The target is a BPTI/Kunitz inhibitor domain-containing protein from Clupeocephala.

Target sequence: MKQMVIFGVFAFATFYMVHTERPEHCFLPQDEGTDPALGADDFQIMLYYDAAKDLCYPFRYLGEGGNANRFTLERLCMRNCSIRAEEIYPVDETKACHFKKALGECFGTYLRYYYDSIHQKCKKFHWTGCVGNGNRFIDHQACNATCAGIYGEMT

Starting minibinder: QRLDYSPEFQKEFDRLVSIVRSPASTKEEKRSAQEQYVELADKYDDERIDKLFNAYIAQPPPALQ

Computed backbone of the complex, before any changes:
Amino acid sequence: MKQMVIFGVFAFATFYMVHTERPEHCFLPQDEGTDPALGADDFQIMLYYDAAKDLCYPFRYLGEGGNANRFTLERLCMRNCSIRAEEIYPVDETKACHFKKALGECFGTYLRYYYDSIHQKCKKFHWTGCVGNGNRFIDHQACNATCAGIYGEMT
Amino acid sequence: QRLDYSPEFQKEFDRLVSIVRSPASTKEEKRSAQEQYVELADKYDDERIDKLFNAYIAQPPPALQ
Repeated sequence: MKQMVIFGVFAFATFYMVHTERPEHCFLPQDEGTDPALGADDFQIMLYYDAAKDLCYPFRYLGEGGNANRFTLERLCMRNCSIRAEEIYPVDETKACHFKKALGECFGTYLRYYYDSIHQKCKKFHWTGCVGNGNRFIDHQACNATCAGIYGEMT
Repeated sequence: QRLDYSPEFQKEFDRLVSIVRSPASTKEEKRSAQEQYVELADKYDDERIDKLFNAYIAQPPPALQ
């Protein structure tokens, strides 16, 4: 009797936590850190999570300090913090082979590849550096390795 | 840092960066400038050009603009 009740309480608590919690560091403010004592010829373009928008955006990181709301890749930021991580960046990468190409909402120029599932071909595009999806690959070989042979409507 | 291609390249590169960085530019003007940059950079097949462009236009997220 007691163990059935205890087991039920644990199951509810585990289920509840899995469905409702984003890691606490995702709610930290953007923090550019500080410039190192030797000065920086090169800052790093990193990503932070904006909880109000549920999206990750680029910022200049100065090289030291800051906080844990800082990621090297937009995909990594989204996977760590976004409530839509599985929708936009599914763990099964082949699901994203049907996604429409997302240019993004920034103005950078990053040469990437996407899979055109109608014509079954990997094609170049210039990603803007923010607001993407899982149909985006660093090169033609990575795109083919994931998506080659997939056919269907783009979504 | 400057890439030593030509005065004409550098002038056009700087003009396009200026448009993308300007708060007076509309989203469509910035997009058009980015597309013109792609055409310019394609002539040179040099990955350093994109890295420099991205570094010069790096800003806080444009969601506030």

Every structure and outcome here is computed rather than measured, with each effect drawn from comparing predicted interfaces.

## Variant 1: I57F

We begin with I57F, and predicted affinity decreases sharply. In the starting design, our first baseline, I57 on the binder's third helix rests against target F107. With phenylalanine there, the complex cannot be placed reliably. The ring may be too bulky for a space that suits isoleucine, and I57 stays.

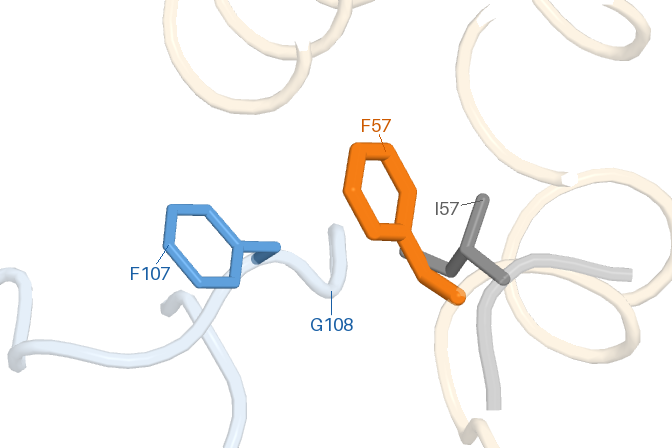
I57F beside target F107 and G108, with the old side chain gray, the new one orange and target residues blue. Only one of the repeated predictions is pictured each time, with dashes for its possible hydrogen bonds; some don't hold up in repeat predictions, and the text doesn't count them.

## Variant 2: Q34S/A63M

Q34S/A63M comes out behind in the prediction. Q34, on the binder's second helix, hydrogen-bonds to target T109, while A63 sits in the tail without a lasting partner. The variant's binding mode is uncertain. Shortening Q34 plausibly costs that bond, but we cannot separate the two substitutions, and neither is kept.

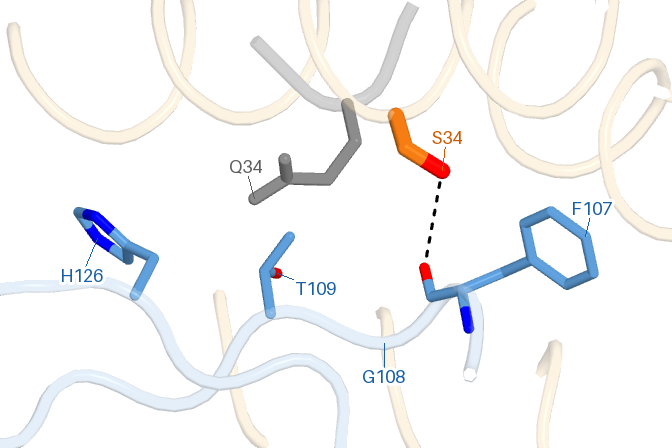
Q34S with target F107, G108, T109 and H126.

## Variant 3: K51D

With K51D, predicted binding is improved. This third-helix position makes no persistent contact with the target as either lysine or aspartate, although binder Q34 now also leans on target F107. The charge reversal may act indirectly, since the contacts at position 51 offer no explanation. D51 joins the baseline.

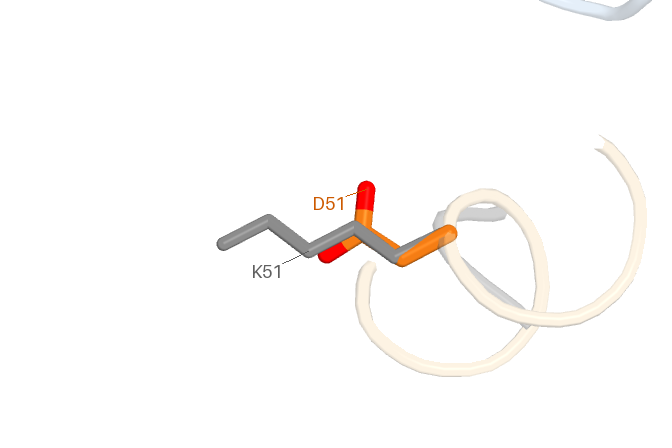
K51D, with no target residue close enough to be drawn.

## Variant 4: D50N/A58F

Predicted affinity increases with D50N/A58F, both on the third helix. Binder D50 only grazed target T109, and the neutral asparagine settles against it. Binder A58 reached just I45 on the target, whereas phenylalanine spreads across I45, P58, C106, G108 and Y110. Binder Q34 also gains a hydrogen bond to the backbone of target G108.

A ring covering this largely nonpolar patch is an appealing explanation, though the substitutions share the credit. Both are carried forward.

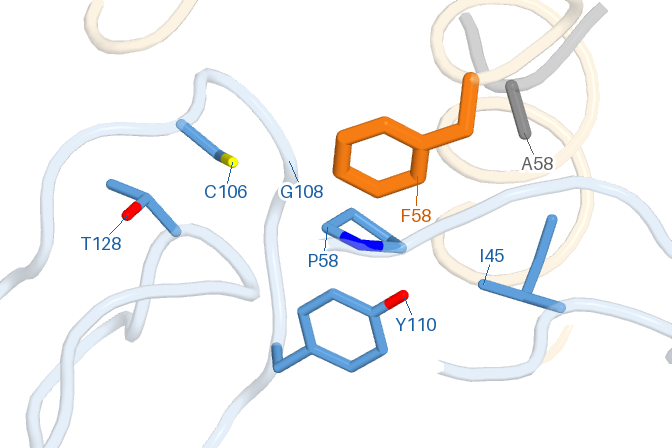
A58F among target I45, P58, C106, G108, Y110 and T128.

## Variant 5: D42N/F53L

For D42N/F53L, predicted binding is greatly reduced. In the baseline, D42 on the second helix brushes target H126, and F53 on the third lightly touches target F107 and T109. The variant finds no dependable pose. Such light contacts hardly explain the loss, so the charge or the ring may matter in ways they don't show. We keep both original residues.

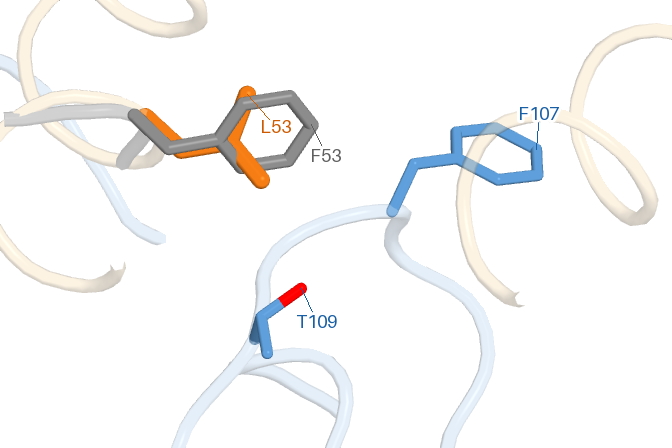
F53L laid onto the earlier design's pose, near target F107 and T109.

## Variant 6: Q34E

Q34E falls far behind in the prediction. Binder Q34 lies against target F107 and hydrogen-bonds to T109 and the G108 backbone, and with glutamate the docking becomes uncertain. The two side chains have nearly the same shape, but glutamate cannot donate a hydrogen bond and brings a charge that is costly to bury. Either could explain the result. Q34 remains.

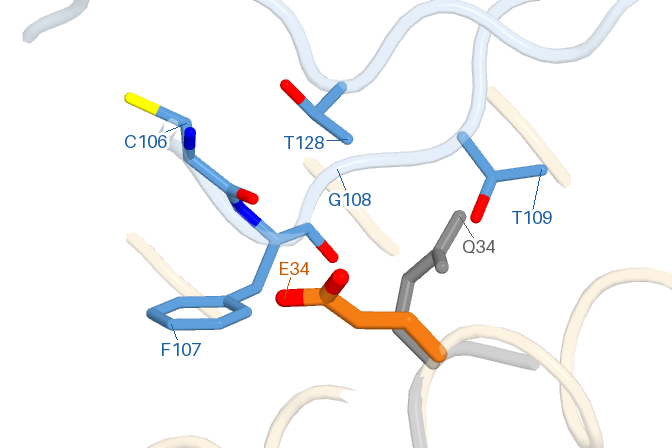
Q34E laid onto the earlier design's pose, with target C106, F107, G108, T109 and T128.

## Variant 7: Q10R/N50M

Q10R/N50M brings a large decrease in predicted affinity. Position 10, on the binder's first helix, stays clear of the target, and M50 sits against target T109 as N50 did. Binder Y37 even gains hydrogen bonds to target T109 and the F107 backbone, and binder V38 reaches T109. These contacts don't account for the drop, and they show that added contacts need not mean a better prediction. The baseline stands.

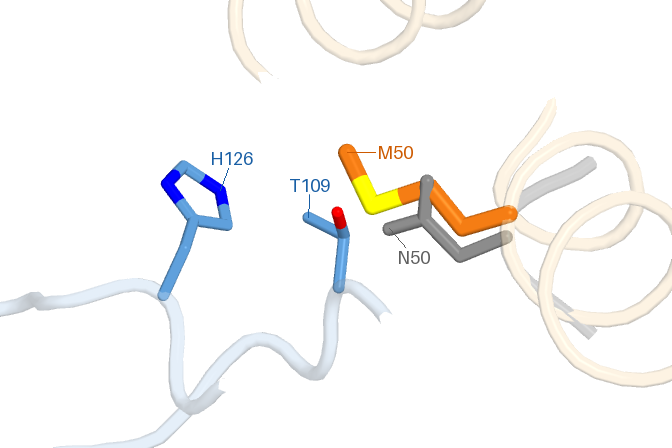
N50M near target T109 and H126.

## Variant 8: Q34I/F58Y

Predicted binding is much reduced with Q34I/F58Y, and the binder has no well-defined position on the target. Isoleucine cannot make the side-chain hydrogen bonds from binder Q34 to target G108 and T109. Tyrosine adds a hydroxyl where binder F58 meets the patch around target I45, P58 and Y110. Either could be responsible, and neither is retained.

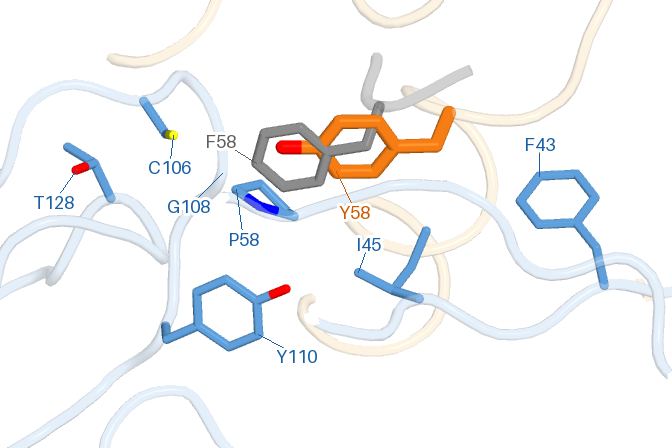
F58Y among target F43, I45, P58, C106, G108, Y110 and T128.

## Variant 9: N54H

With N54H, predicted affinity decreases steeply. N54, on the binder's third helix, hydrogen-bonds to the backbone of target T109 and nestles against Y110. Histidine leaves the modelled complex unsettled. It can form hydrogen bonds too, but its larger, rigid ring probably cannot reproduce the geometry of the small amide. We stay with N54.

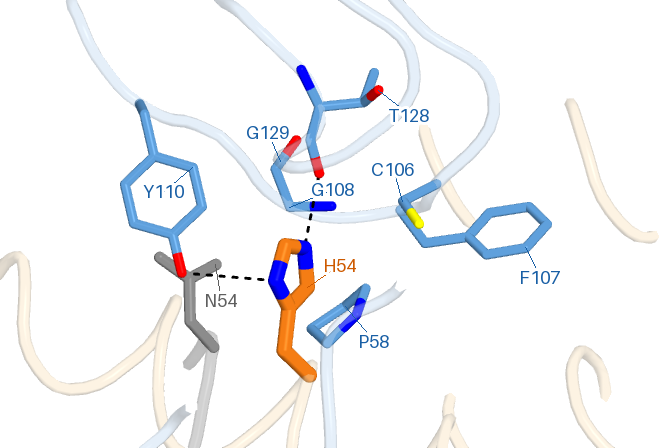
N54H with target P58, C106, F107, G108, Y110, T128 and G129.

## Variant 10: K30L

K30L comes out far behind in the prediction. K30, on the binder's second helix, lies along target F107, and with leucine no convincing pose emerges. A hydrophobic residue might seem natural beside an aromatic ring. Lysine, however, offers a long, flexible carbon chain with a charged tip, and the shorter, branched leucine may be a poor replacement for either. K30 is kept.

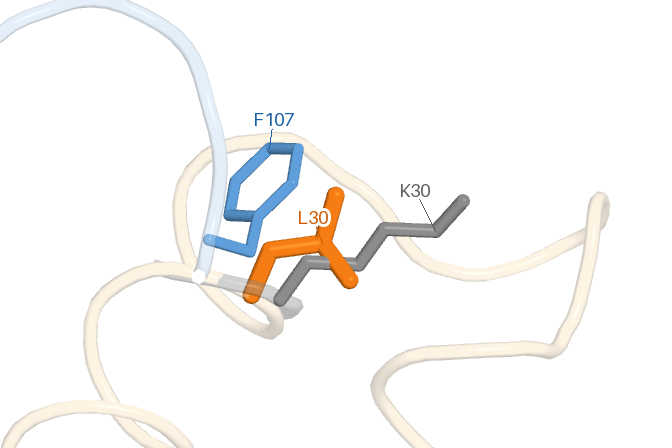
K30L next to target F107.

## Variant 11: V38A/Q59A

V38A/Q59A improves predicted binding. The substituted positions keep their partners: binder residue 38, on the second helix, still touches target H126, and residue 59, at the start of the tail, still skims target R60.

The changes lie elsewhere. Binder D42 forms a salt bridge with target K124 and a hydrogen bond to H126, binder F53 moves against target G108, and binder N50 eases away from target T109. Perhaps the smaller residue at 38 lets the helix sit closer, although neither substitution is tested alone. This becomes the baseline.

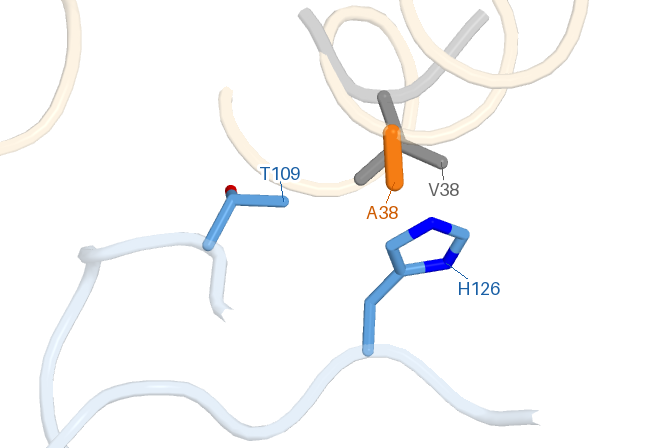
V38A with target T109 and H126.

## Variant 12: Q34S/D42E

Predicted affinity decreases for Q34S/D42E. Binder S34 stays against target F107 and bonds to its backbone, but lacks glutamine's hydrogen bonds to G108 and T109. Binder E42 merely rests on target H126, giving up that hydrogen bond and the K124 salt bridge. Binder N50 gains a hydrogen bond and closer contact with target T109, while binder Y37 and F53 lose hold of target T109 and G108, respectively.

Side-chain length seems to matter here even when the charge is preserved. The baseline is unchanged.

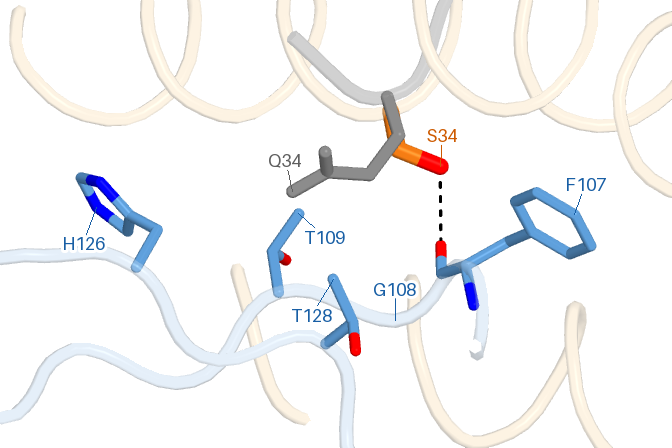
Q34S among target F107, G108, T109, H126 and T128.

## Variant 13: E28S/P60S

With E28S/P60S, predicted binding is essentially unchanged. Position 28, on the binder's second helix, has no regular partner on the target before or after. In the tail, binder P60 lies against target R60, and serine lets that contact go. It therefore appears to contribute little, and we carry neither substitution forward.

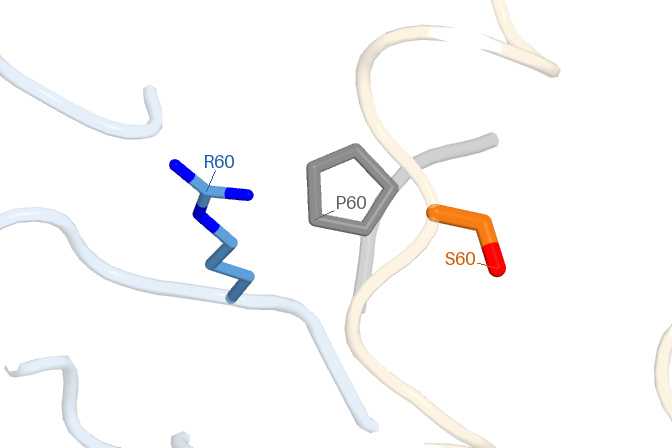
Binder substitution P60S beside target R60.

## Variant 14: N50L/P60S

N50L/P60S lowers predicted affinity substantially. Binder N50 only brushes target T109 and L111, while leucine presses against T109. Binder S60 again releases target R60, though binder A59 picks up a backbone hydrogen bond to it and a contact with target F43. Meanwhile, binder D42 loses its bonds to target K124 and H126.

P60S was tolerated in the previous variant, so suspicion falls on the leucine, which may shift the binder enough to pull D42 away. We keep the baseline.

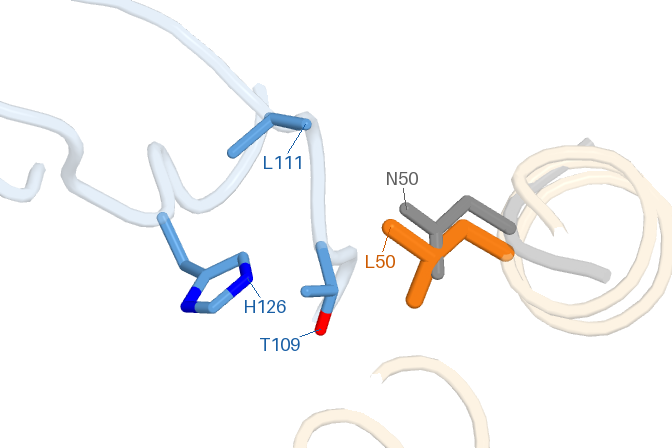
N50L near target T109, L111 and H126.

## Variant 15: Q34S/N50L

In the prediction, Q34S/N50L lands far behind. Binder S34 bonds to the backbone of target F107 and, through its own backbone, to T109, but the G108 bond is gone. Binder L50 again meets target T109. Binder K27 reaches target F107 as binder V20 leaves it, binder Y37 slips off target T109, and the salt bridge from binder D42 to target K124 breaks.

That bridge is lost in both variants containing L50, although S34 could also contribute here. Neither substitution is adopted.

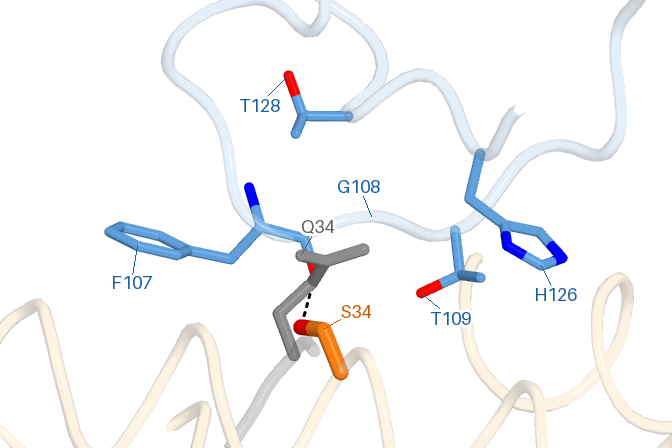
Q34S with target F107, G108, T109, H126 and T128 around it.

## Variant 16: Q34K

Predicted binding is strongly reduced by Q34K. Where binder Q34 engages target F107, G108 and T109, lysine yields no trustworthy arrangement. It can donate hydrogen bonds, but it is longer and charged. Taken with Q34E, this suggests that the site suits a neutral amide better than either charge. Q34 stays.

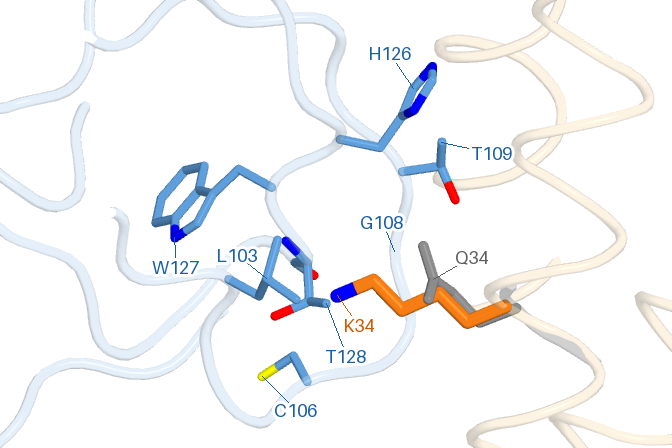
Q34K laid onto the earlier design's pose, with target L103, C106, G108, T109, H126, W127 and T128.

## Variant 17: F58A/A59Q

F58A/A59Q, which restores two starting residues, decreases predicted affinity. Binder A58 keeps only target I45, giving up P58, C106, G108 and Y110. Binder residue 59 skims target R60 either way, and binder F53 loses its contact with target T109. This supports a role for the ring at 58, without isolating it. The baseline holds.

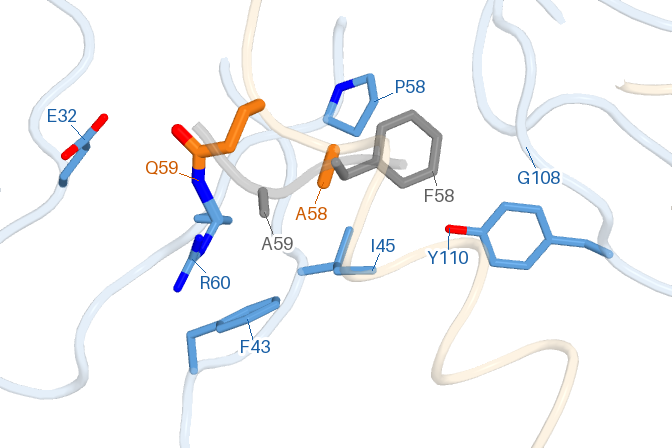
F58A/A59Q with target E32, F43, I45, P58, R60, G108 and Y110.

## The design and its target

The best design overall is variant 11, carrying V38A/D50N/K51D/A58F/Q59A. It comes out far ahead of the start in the prediction, and its modelled interface is confident.

Final sequence: QRLDYSPEFQKEFDRLVSIVRSPASTKEEKRSAQEQYAELADKYDDERINDLFNAYIFAPPPALQ

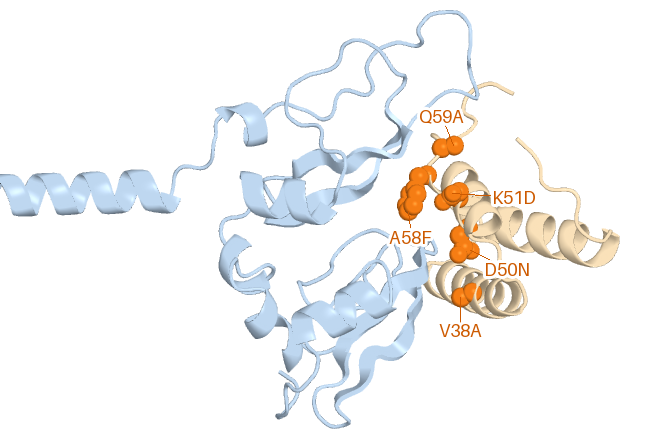
The final complex, with the target pale blue, the binder pale orange and side chains that differ from the start as orange spheres.

The predictions favor a binder that grips the target loop from C106 to T109. Binder V20, K30, R31, Q34 and I57 surround target F107, with lysine preferred to leucine at 30 and isoleucine to phenylalanine at 57. Binder Y37 and F53 cover target T109. Neutral amides at 34 and 54 supply the hydrogen bonds to target G108 and T109.

On one side, the predictions favor designs with phenylalanine at binder position 58, across target I45, P58 and Y110, while binder A55 meets target F43. On the other, they favor a small residue at 38 and aspartate at 42, facing target H126 and K124. Aspartate is also preferred to lysine at 51, for reasons that remain unclear.

The changes to avoid are a charge at 34, histidine at 54 and, less certainly because they came paired with other substitutions, serine at 34 and leucine or methionine at 50. Binder positions 28 and 60 appear more forgiving.